A glutamate in a loop between a helix and a strand stands out at this site, because two arginines of the starting binder reach for it at once. The target is a nucleotidyltransferase domain-containing protein from Planctomycetota, and the binder is a nanobody, numbered sequentially along its chain. Every structure and outcome here comes from computation, with nothing measured in an assay.

Target sequence: MVSFDKSVLNKCKAAVKEIVPEAEIYLFGSRARGEAQEFSDYDILIIVDQNADLKLSEKILDQIYPIELETEAMISFVVQNRKEWESPLSRAMPFHKNIKREGIRI

Starting nanobody: QVQLQESGGGLVQPGGSLRLSCAASGSIFGIRNMGWYRQAPGKQREPVAISRVTGRTKYAEPVKGRFTISRDNAQNKVYLQMNSLKPEDTAVYYCWLTLLFRLEKSWGQGTQVTVSS

Backbone model:
């Protein structure tokens, strides 16, 4: 059973890769779990090898916003630095464990 | 640390109107989507209306044509104009929003709407 539109995900992947070609990208949340409803967001985790600062997030948002306009999808994303994401502290957190359990690499 | 305060609920007769308001305060940098959910007695919380950051709106089927969502981005408020109210609209109405670079919705405490003779 498909709980997400692959076209939306492909557009998101292309948009992110335009800014950060090496980004590792996951769908998670209700759409990844097959539990999405009509008003559910696309929840996207973006892992990068550079500093995950506000400037980078704003650049990615500039590429995501047109997709929201075109598709009417609601897209939420968070950017994480790979080193911090893979740290022992992060690996112990519920969010990290949830991504490992339910995340879909796109 | 976002705080949402709903107001405007109350008791109204069938066919009547109410206007709900929701004010956001606290750490509200970068508000994106805002909207309303409702929860009737014995039922799960369900969506009512969304005002997207893109300017587009969406309504749940039972309220289409009767409810109108609007927002004031300068004052960080969202409104729900409810017309032609029916007994089945009786519920606690919850305001919500999402923030830029945050995944979880922030929720208000709710305001009771009761449509009864």
């Amino acid at each position: 059973m498909v709980s997400f539109d692959k076209s939306v995900l492909n557009k998101c992947k292309a948009a992110v890769k335009e800014i950060v070609p090496e980004a590792e990208i996951y769908l998670f949340g209700s759409r990844a779990r097959g539990e999405a409803q009509e008003f559910s967001d696309y929840d996207i985790l973006i892992i990068v090898d550079q500093n995950a600062d506000l400037k980078l997030s704003e650049k990615i948002l500039d590429q995501i916003y047109p997709i929201e306009l075109e598709t009417e999808a609601m897209i939420s994303f968070v950017v994480q630095n790979r080193k911090e994401w893979e740290s022992p502290l992060s690996r112990a957190m519920p969010f990290h464990k949830n991504i490992k359990r339910e995340g879909i690499r796109i | 640390q976002v705080q949402l305060q709903e107001s405007g609920g109350g008791l109204v007769q069938p066919g009547g109107s109410l206007r709900l308001s929701c004010a956001a305060s606290g750490s509200i940098f970068g508000i994106r989507n805002m909207g309303w959910y409702r929860q009737a007695p014995g039922k799960q919380r369900e969506p009512v209306a969304i005002s997207r950051v893109t300017g587009r709106t969406k309504y749940a089927e039972p309220v289409k044509g009767r409810f109108t969502i609007s927002r004031d981005n300068a004052q960080n408020k969202v409104y729900l104009q409810m017309n032609s109210l029916k007994p089945e609209d009786t519920a606690v109405y919850y305001c919500w929003l999402t923030l830029l670079f945050r995944l979880e919705k922030s929720w208000g405490q709710g305001t009771q709407v009761t449509v009864s003779s």

That glutamate is Glu72. The nanobody's CDR2 loop covers it and the target's Phe39, Tyr65, Leu69 and Met74. CDR1 reaches the target's Glu68, while CDR3 lies against a largely nonpolar surface of helix and strand. All replacements are made in the nanobody, each time on the running best.

Q: The binder's Arg52 hydrogen-bonds to the backbone of the target's Glu72. Would you expect changing arginine 52 to asparagine to destabilise the complex?

A: Yes, the complex is predicted to be far less stable. The mutant has no reliable pose, so its contacts cannot be read. Asparagine may be too short and polar to fill arginine's place.

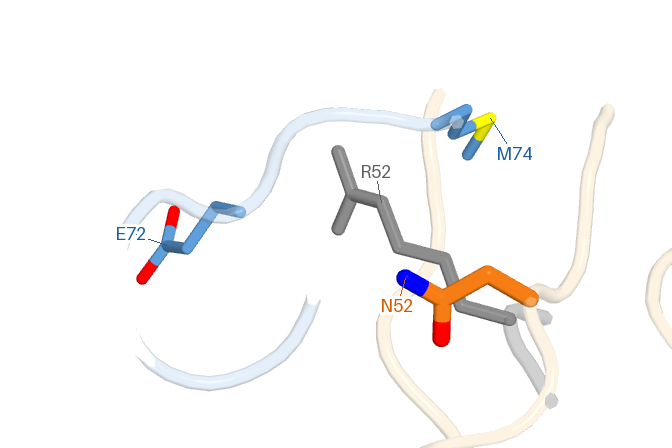
Arginine 52 to asparagine near Glu72 and Met74, with the old side chain gray, the new one orange and target residues blue. The close-ups each come from a single predicted structure, whose polar contacts are dashed; a bond that most other predictions lack is treated as absent in the text.

Q: True or false: changing arginine 52 to methionine, at that same contact with Glu72, would outperform the running best.

A: True, it is predicted to bind better, and it becomes the running best. Met52 packs against the target's Glu72 and Met74. The binder's Lys58 leaves its salt bridge with the target's Glu38 and bonds to the Glu72 backbone instead. A long nonpolar side chain probably suits the spot beside Met74.

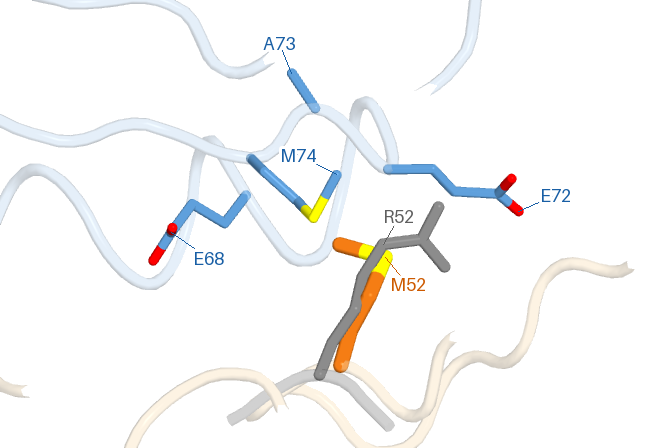
Arginine 52 to methionine, with the target's Glu68, Glu72, Ala73 and Met74.

Q: The binder's Arg56 forms a salt bridge with the target's Glu72 and bonds to its Leu69 backbone, Tyr59 grazes its Phe39, and Leu100 rests on its Leu61. Would arginine 56 to glutamate, tyrosine 59 to phenylalanine and leucine 100 to aspartate give a stronger or weaker binder?

A: Much weaker, by prediction, with no dependable pose. One new acid might repel Glu72 and the other sit poorly against nonpolar Leu61, but their effects cannot be separated.

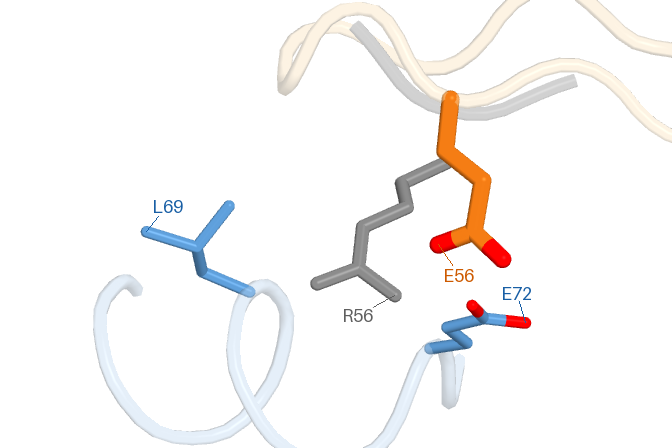
Arginine 56 to glutamate, laid onto the earlier design's pose beside the target's Leu69 and Glu72.

Q: The binder's Thr54 nestles against the target's Tyr65, Glu68 and Leu69. Does threonine 54 to glycine, together with arginine 56 to serine and tyrosine 59 to phenylalanine, leave affinity intact?

A: No, predicted affinity drops sharply. Gly54 only skims Tyr65 and Leu69, Ser56 hydrogen-bonds to Glu72 without a salt bridge, and Phe59 stays peripheral. Lost packing and lost charge may both contribute.

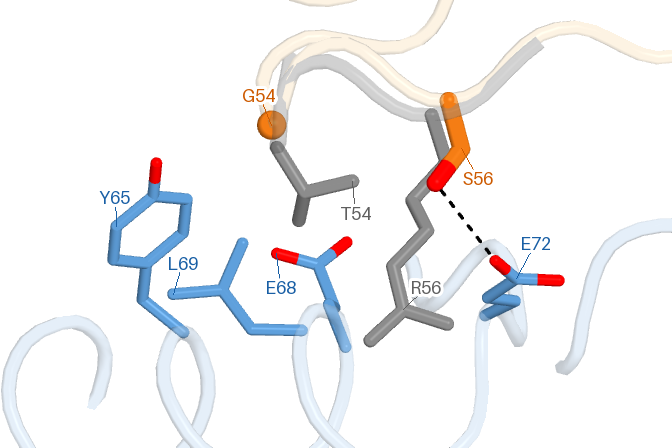
Threonine 54 to glycine and arginine 56 to serine, with the target's Tyr65, Glu68, Leu69 and Glu72.

Q: The binder's Thr54 and Leu100 both lean on the target's helix, while Arg102 just brushes the target's Ser76. Would threonine 54 to alanine, leucine 100 to valine and arginine 102 to leucine destabilise the complex?

A: Yes, it is predicted to be less stable. Ala54 keeps Tyr65 and Leu69 but loses Glu68, Val100 scarcely reaches Leu61, and Leu102 makes no lasting contact. Thinner packing along the helix is a plausible cause.

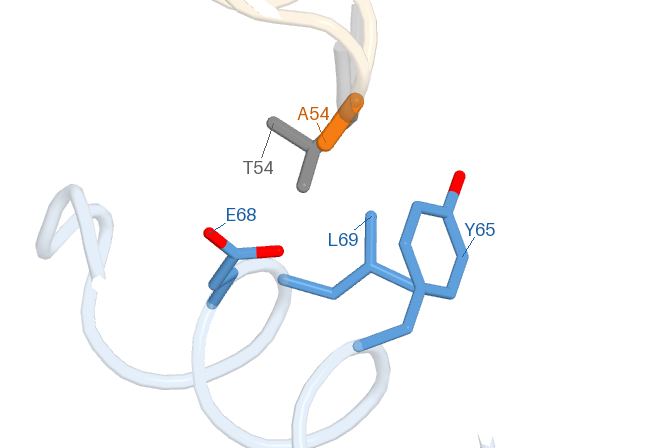
Threonine 54 to alanine, with the target's Tyr65, Glu68 and Leu69.

Q: True or false: arginine 56 to serine alone, at the contact with the target's Leu69 and Glu72, would outperform the running best.

A: False, it is predicted to fall far behind, and its placement is uncertain. Serine lacks arginine's reach and charge. This loss could by itself account for the earlier mutant containing Ser56.

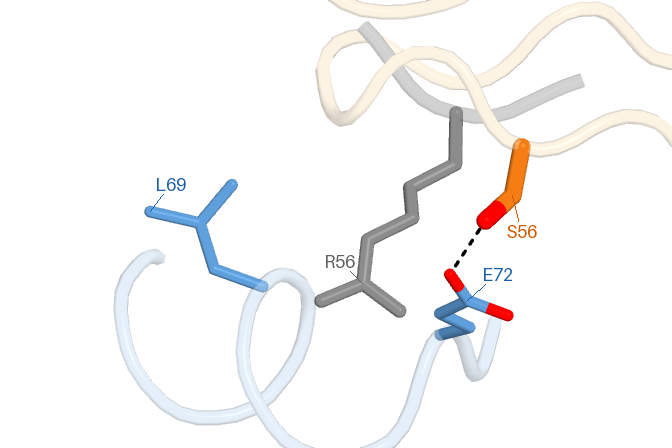
Arginine 56 to serine, with the target's Leu69 and Glu72.

Q: The binder's Asn33 touches the target's Met74, Lys58 meets its Phe39 and Glu72, and Tyr59 grazes Phe39. With asparagine 33 to threonine, lysine 58 to arginine and tyrosine 59 to leucine, would you call the binder stronger or weaker?

A: Far weaker in the prediction. No trustworthy pose emerges, so contacts cannot show which replacement is responsible.

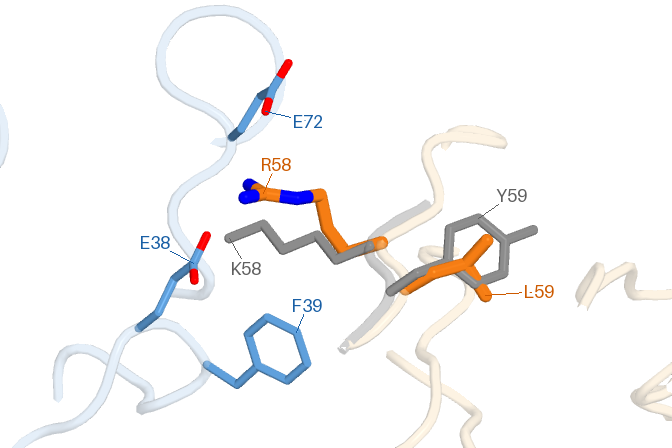
Lysine 58 to arginine and tyrosine 59 to leucine, laid onto the earlier design's pose by the target's Glu38, Phe39 and Glu72.

Q: Does tyrosine 59 to leucine alone, at the edge of the target's Phe39, leave affinity intact?

A: Yes, computed affinity is about the same, and the running best keeps Tyr59. Leucine touches Phe39 just as lightly. The previous loss therefore probably involves position 33, position 58 or both.

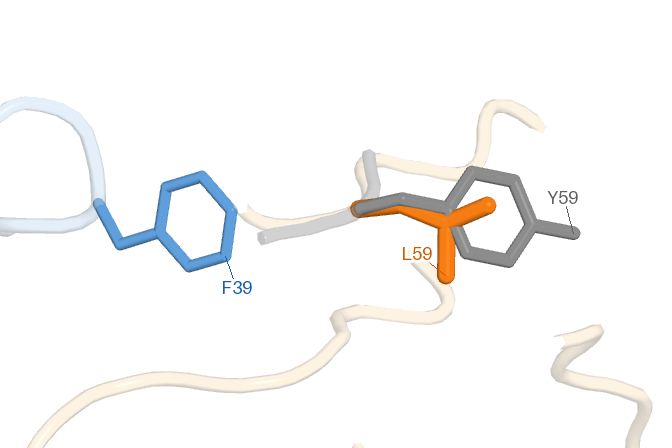
Tyrosine 59 to leucine, with the target's Phe39.

Q: The binder's Leu100 rests on the target's Leu61. Would you expect leucine 100 to methionine to destabilise the complex?

A: No, the modelled complex is stabilised, and this mutant becomes the running best. Met100 lies against the same Leu61. Its flexible chain may fit more comfortably, though the contacts do not explain the gain.

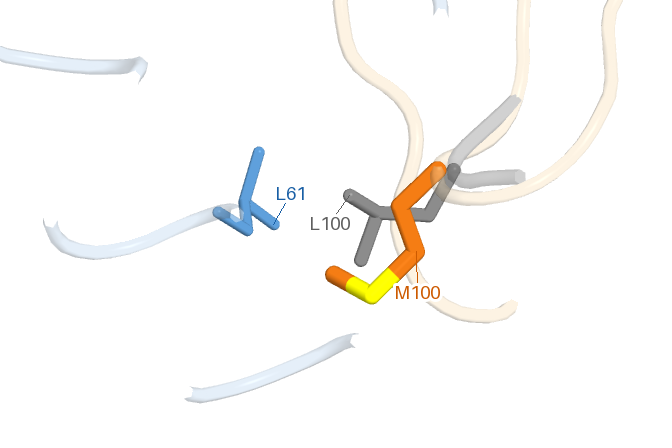
Leucine 100 to methionine, with the target's Leu61.

Q: The binder's Phe101 sits among the target's Leu54, Ser57, Glu58, Leu61 and Phe77. True or false: phenylalanine 101 to methionine would outperform the running best.

A: False, it is predicted to underperform. Met101 retains only Leu54 and Ser57, suggesting that a broad ring fills this space better than a slender chain.

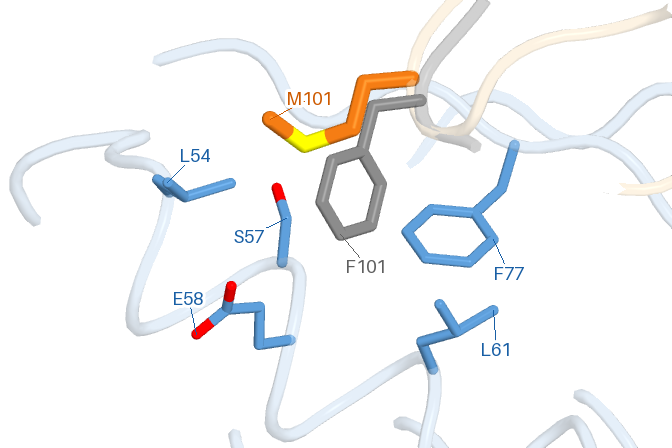
Phenylalanine 101 to methionine, with the target's Leu54, Ser57, Glu58, Leu61 and Phe77.

Q: The binder's Met52 lies against the target's Glu72 and Met74. Would changing methionine 52 to arginine, its starting identity, give a stronger or weaker binder?

A: Weaker, as modelled. Arg52 bonds to the Glu72 backbone and even forms a salt bridge with its side chain, but the binder's Lys58 swings back to the target's Glu38. Those charge pairs apparently do not repay the loss of methionine's packing against Met74.

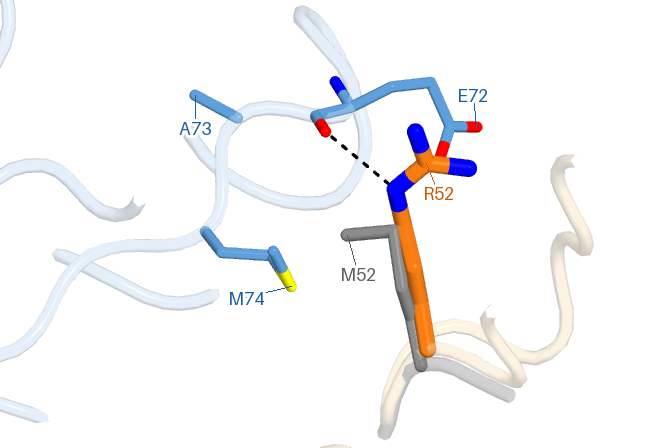
Methionine 52 to arginine, with the target's Glu72, Ala73 and Met74.

Q: The binder's Arg32 pairs with the target's Glu68, Val53 touches its Tyr65, and Met100 its Leu61. Do arginine 32 to lysine, valine 53 to tyrosine and methionine 100 to leucine leave affinity unchanged?

A: No, predicted affinity increases, and all three are carried forward. Lys32 keeps the salt bridge and adds a hydrogen bond to the target's Ile75 backbone. Tyr53 spreads across Leu61, Tyr65 and Glu68, hydrogen-bonding to the last. Leu100 now hardly meets Leu61, and the binder's Asn33 leaves the target's Met74. The gains at 32 and 53 probably outweigh the losses, though neither is tested alone.

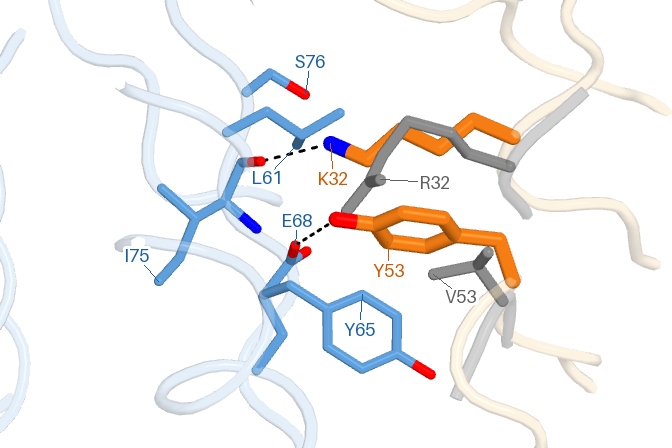
Valine 53 to tyrosine and arginine 32 to lysine, with the target's Leu61, Tyr65, Glu68 and Ile75.

Q: The binder's Arg56 still holds the target's Leu69 and Glu72. Would arginine 56 to methionine destabilise the complex?

A: Yes, predicted stability falls. Met56 touches both residues but supplies neither the salt bridge nor the backbone hydrogen bond. Length alone seems insufficient here.

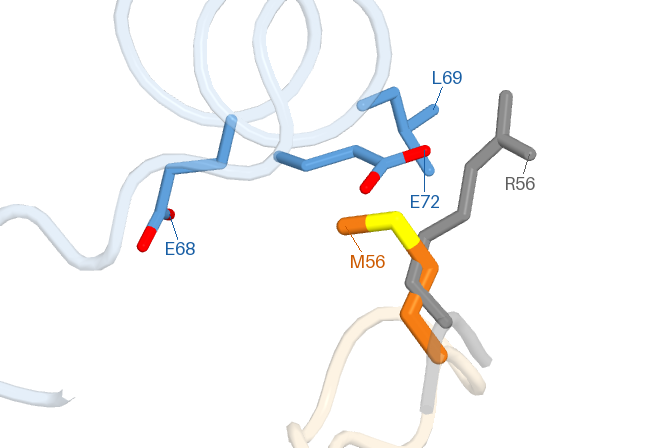
Arginine 56 to methionine, with the target's Glu68, Leu69 and Glu72.

Q: The binder's Leu103 packs against the target's Phe28, Ser76 and Val78, while Tyr59 and Leu100 skim its Phe39 and Leu61. True or false: tyrosine 59 to glycine, leucine 100 to tyrosine and leucine 103 to isoleucine would outperform the running best.

A: False, the mutant is predicted to bind less well. Tyr100 settles on Leu61, Ile103 adds the target's Phe77, and Gly59 stays marginal. However, the binder's Lys32 loses its salt bridge with Glu68, which may cost more than the added packing returns.

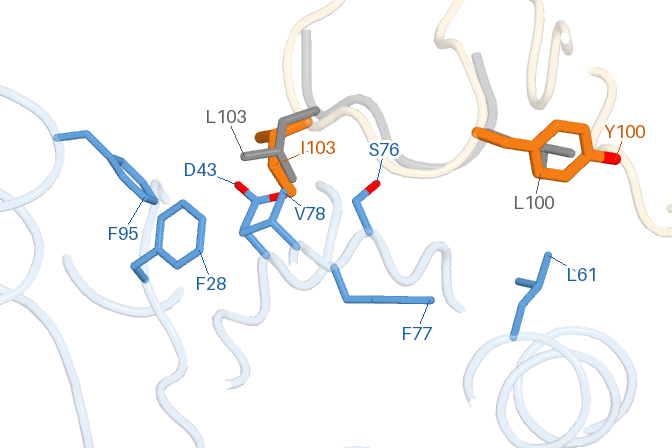
Leucine 103 to isoleucine and leucine 100 to tyrosine, with target residues including Phe28, Leu61, Phe77 and Val78.

Q: The binder's Lys32 links the target's Glu68 and Ile75 backbone. Would lysine 32 to leucine make a stronger or weaker binder?

A: Much weaker, according to the prediction. Leu32 finds the target's Leu61 but makes neither polar link. Fresh packing elsewhere does not compensate, suggesting that this position needs a positive charge.

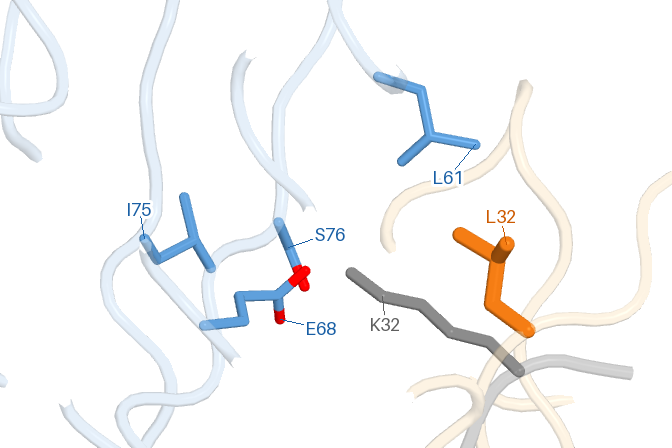
Lysine 32 to leucine, with the target's Leu61, Glu68, Ile75 and Ser76.

Q: The binder's Ile50 touches the target's Phe39 and Met74, Lys58 meets Phe39 and the Glu72 backbone, and Leu100 brushes Leu61. Do isoleucine 50 to phenylalanine, lysine 58 to glycine and leucine 100 to phenylalanine leave affinity intact?

A: No, computed affinity falls steeply. Phe50 keeps the same partners and Phe100 reaches Leu61, but Gly58 loses hold of the target, and the binder's Met52, Tyr53 and Thr54 each shed some packing. The missing lysine or the bulkier rings may unsettle CDR2.

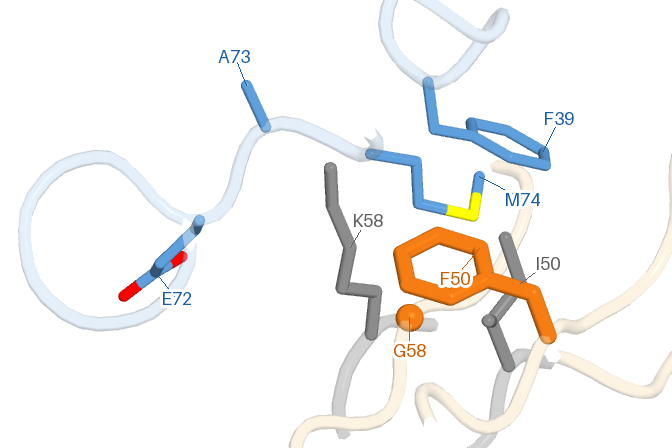
Isoleucine 50 to phenylalanine and lysine 58 to glycine, with the target's Phe39, Glu72, Ala73 and Met74.

Q: Would you expect arginine 56 to lysine, at the bonds to the target's Glu72 and Leu69 backbone, to destabilise the complex?

A: No, predicted stability stays about the same, and Arg56 is retained. Lys56 preserves the packing and salt bridge without the backbone bond, so reach and charge appear to matter most.

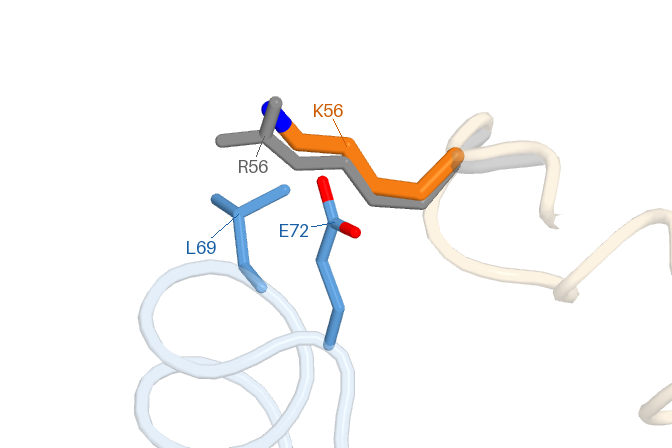
Arginine 56 to lysine, with the target's Leu69 and Glu72.

The overall best design carries arginine 32 to lysine, arginine 52 to methionine and valine 53 to tyrosine. It has a confidently modelled interface and is predicted to bind far better than the start.

Final nanobody: QVQLQESGGGLVQPGGSLRLSCAASGSIFGIKNMGWYRQAPGKQREPVAISMYTGRTKYAEPVKGRFTISRDNAQNKVYLQMNSLKPEDTAVYYCWLTLLFRLEKSWGQGTQVTVSS

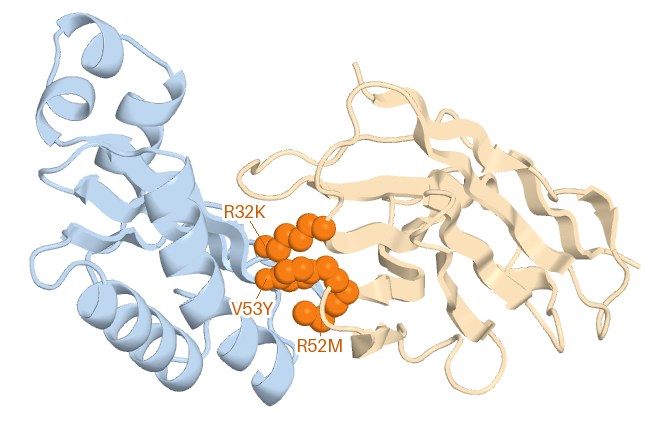
The final complex, with the target pale blue, the binder pale orange and side chains that differ from the start as orange spheres.

Against this target, the predictions favor long, positively charged side chains facing two glutamates: the binder's Lys32 at Glu68, and arginine or lysine 56 at Glu72. Nearby, they favor methionine 52 against the target's Met74, with the binder's Lys58 bonding to the Glu72 backbone. In CDR3, they prefer the ring of Phe101 to methionine. The best design also places Tyr53 and Thr54 on the target's helix, Ile50 by its Phe39 and Leu103 on its strand, although the evidence for these comes only from combined replacements.

Position 59 tolerates leucine, and position 100 accommodates methionine or leucine. The predictions argue against removing the charge at 32 or 56, putting short polar residues at 52 or 56, and adding nonpolar contact at the expense of the salt bridges to Glu68 and Glu72.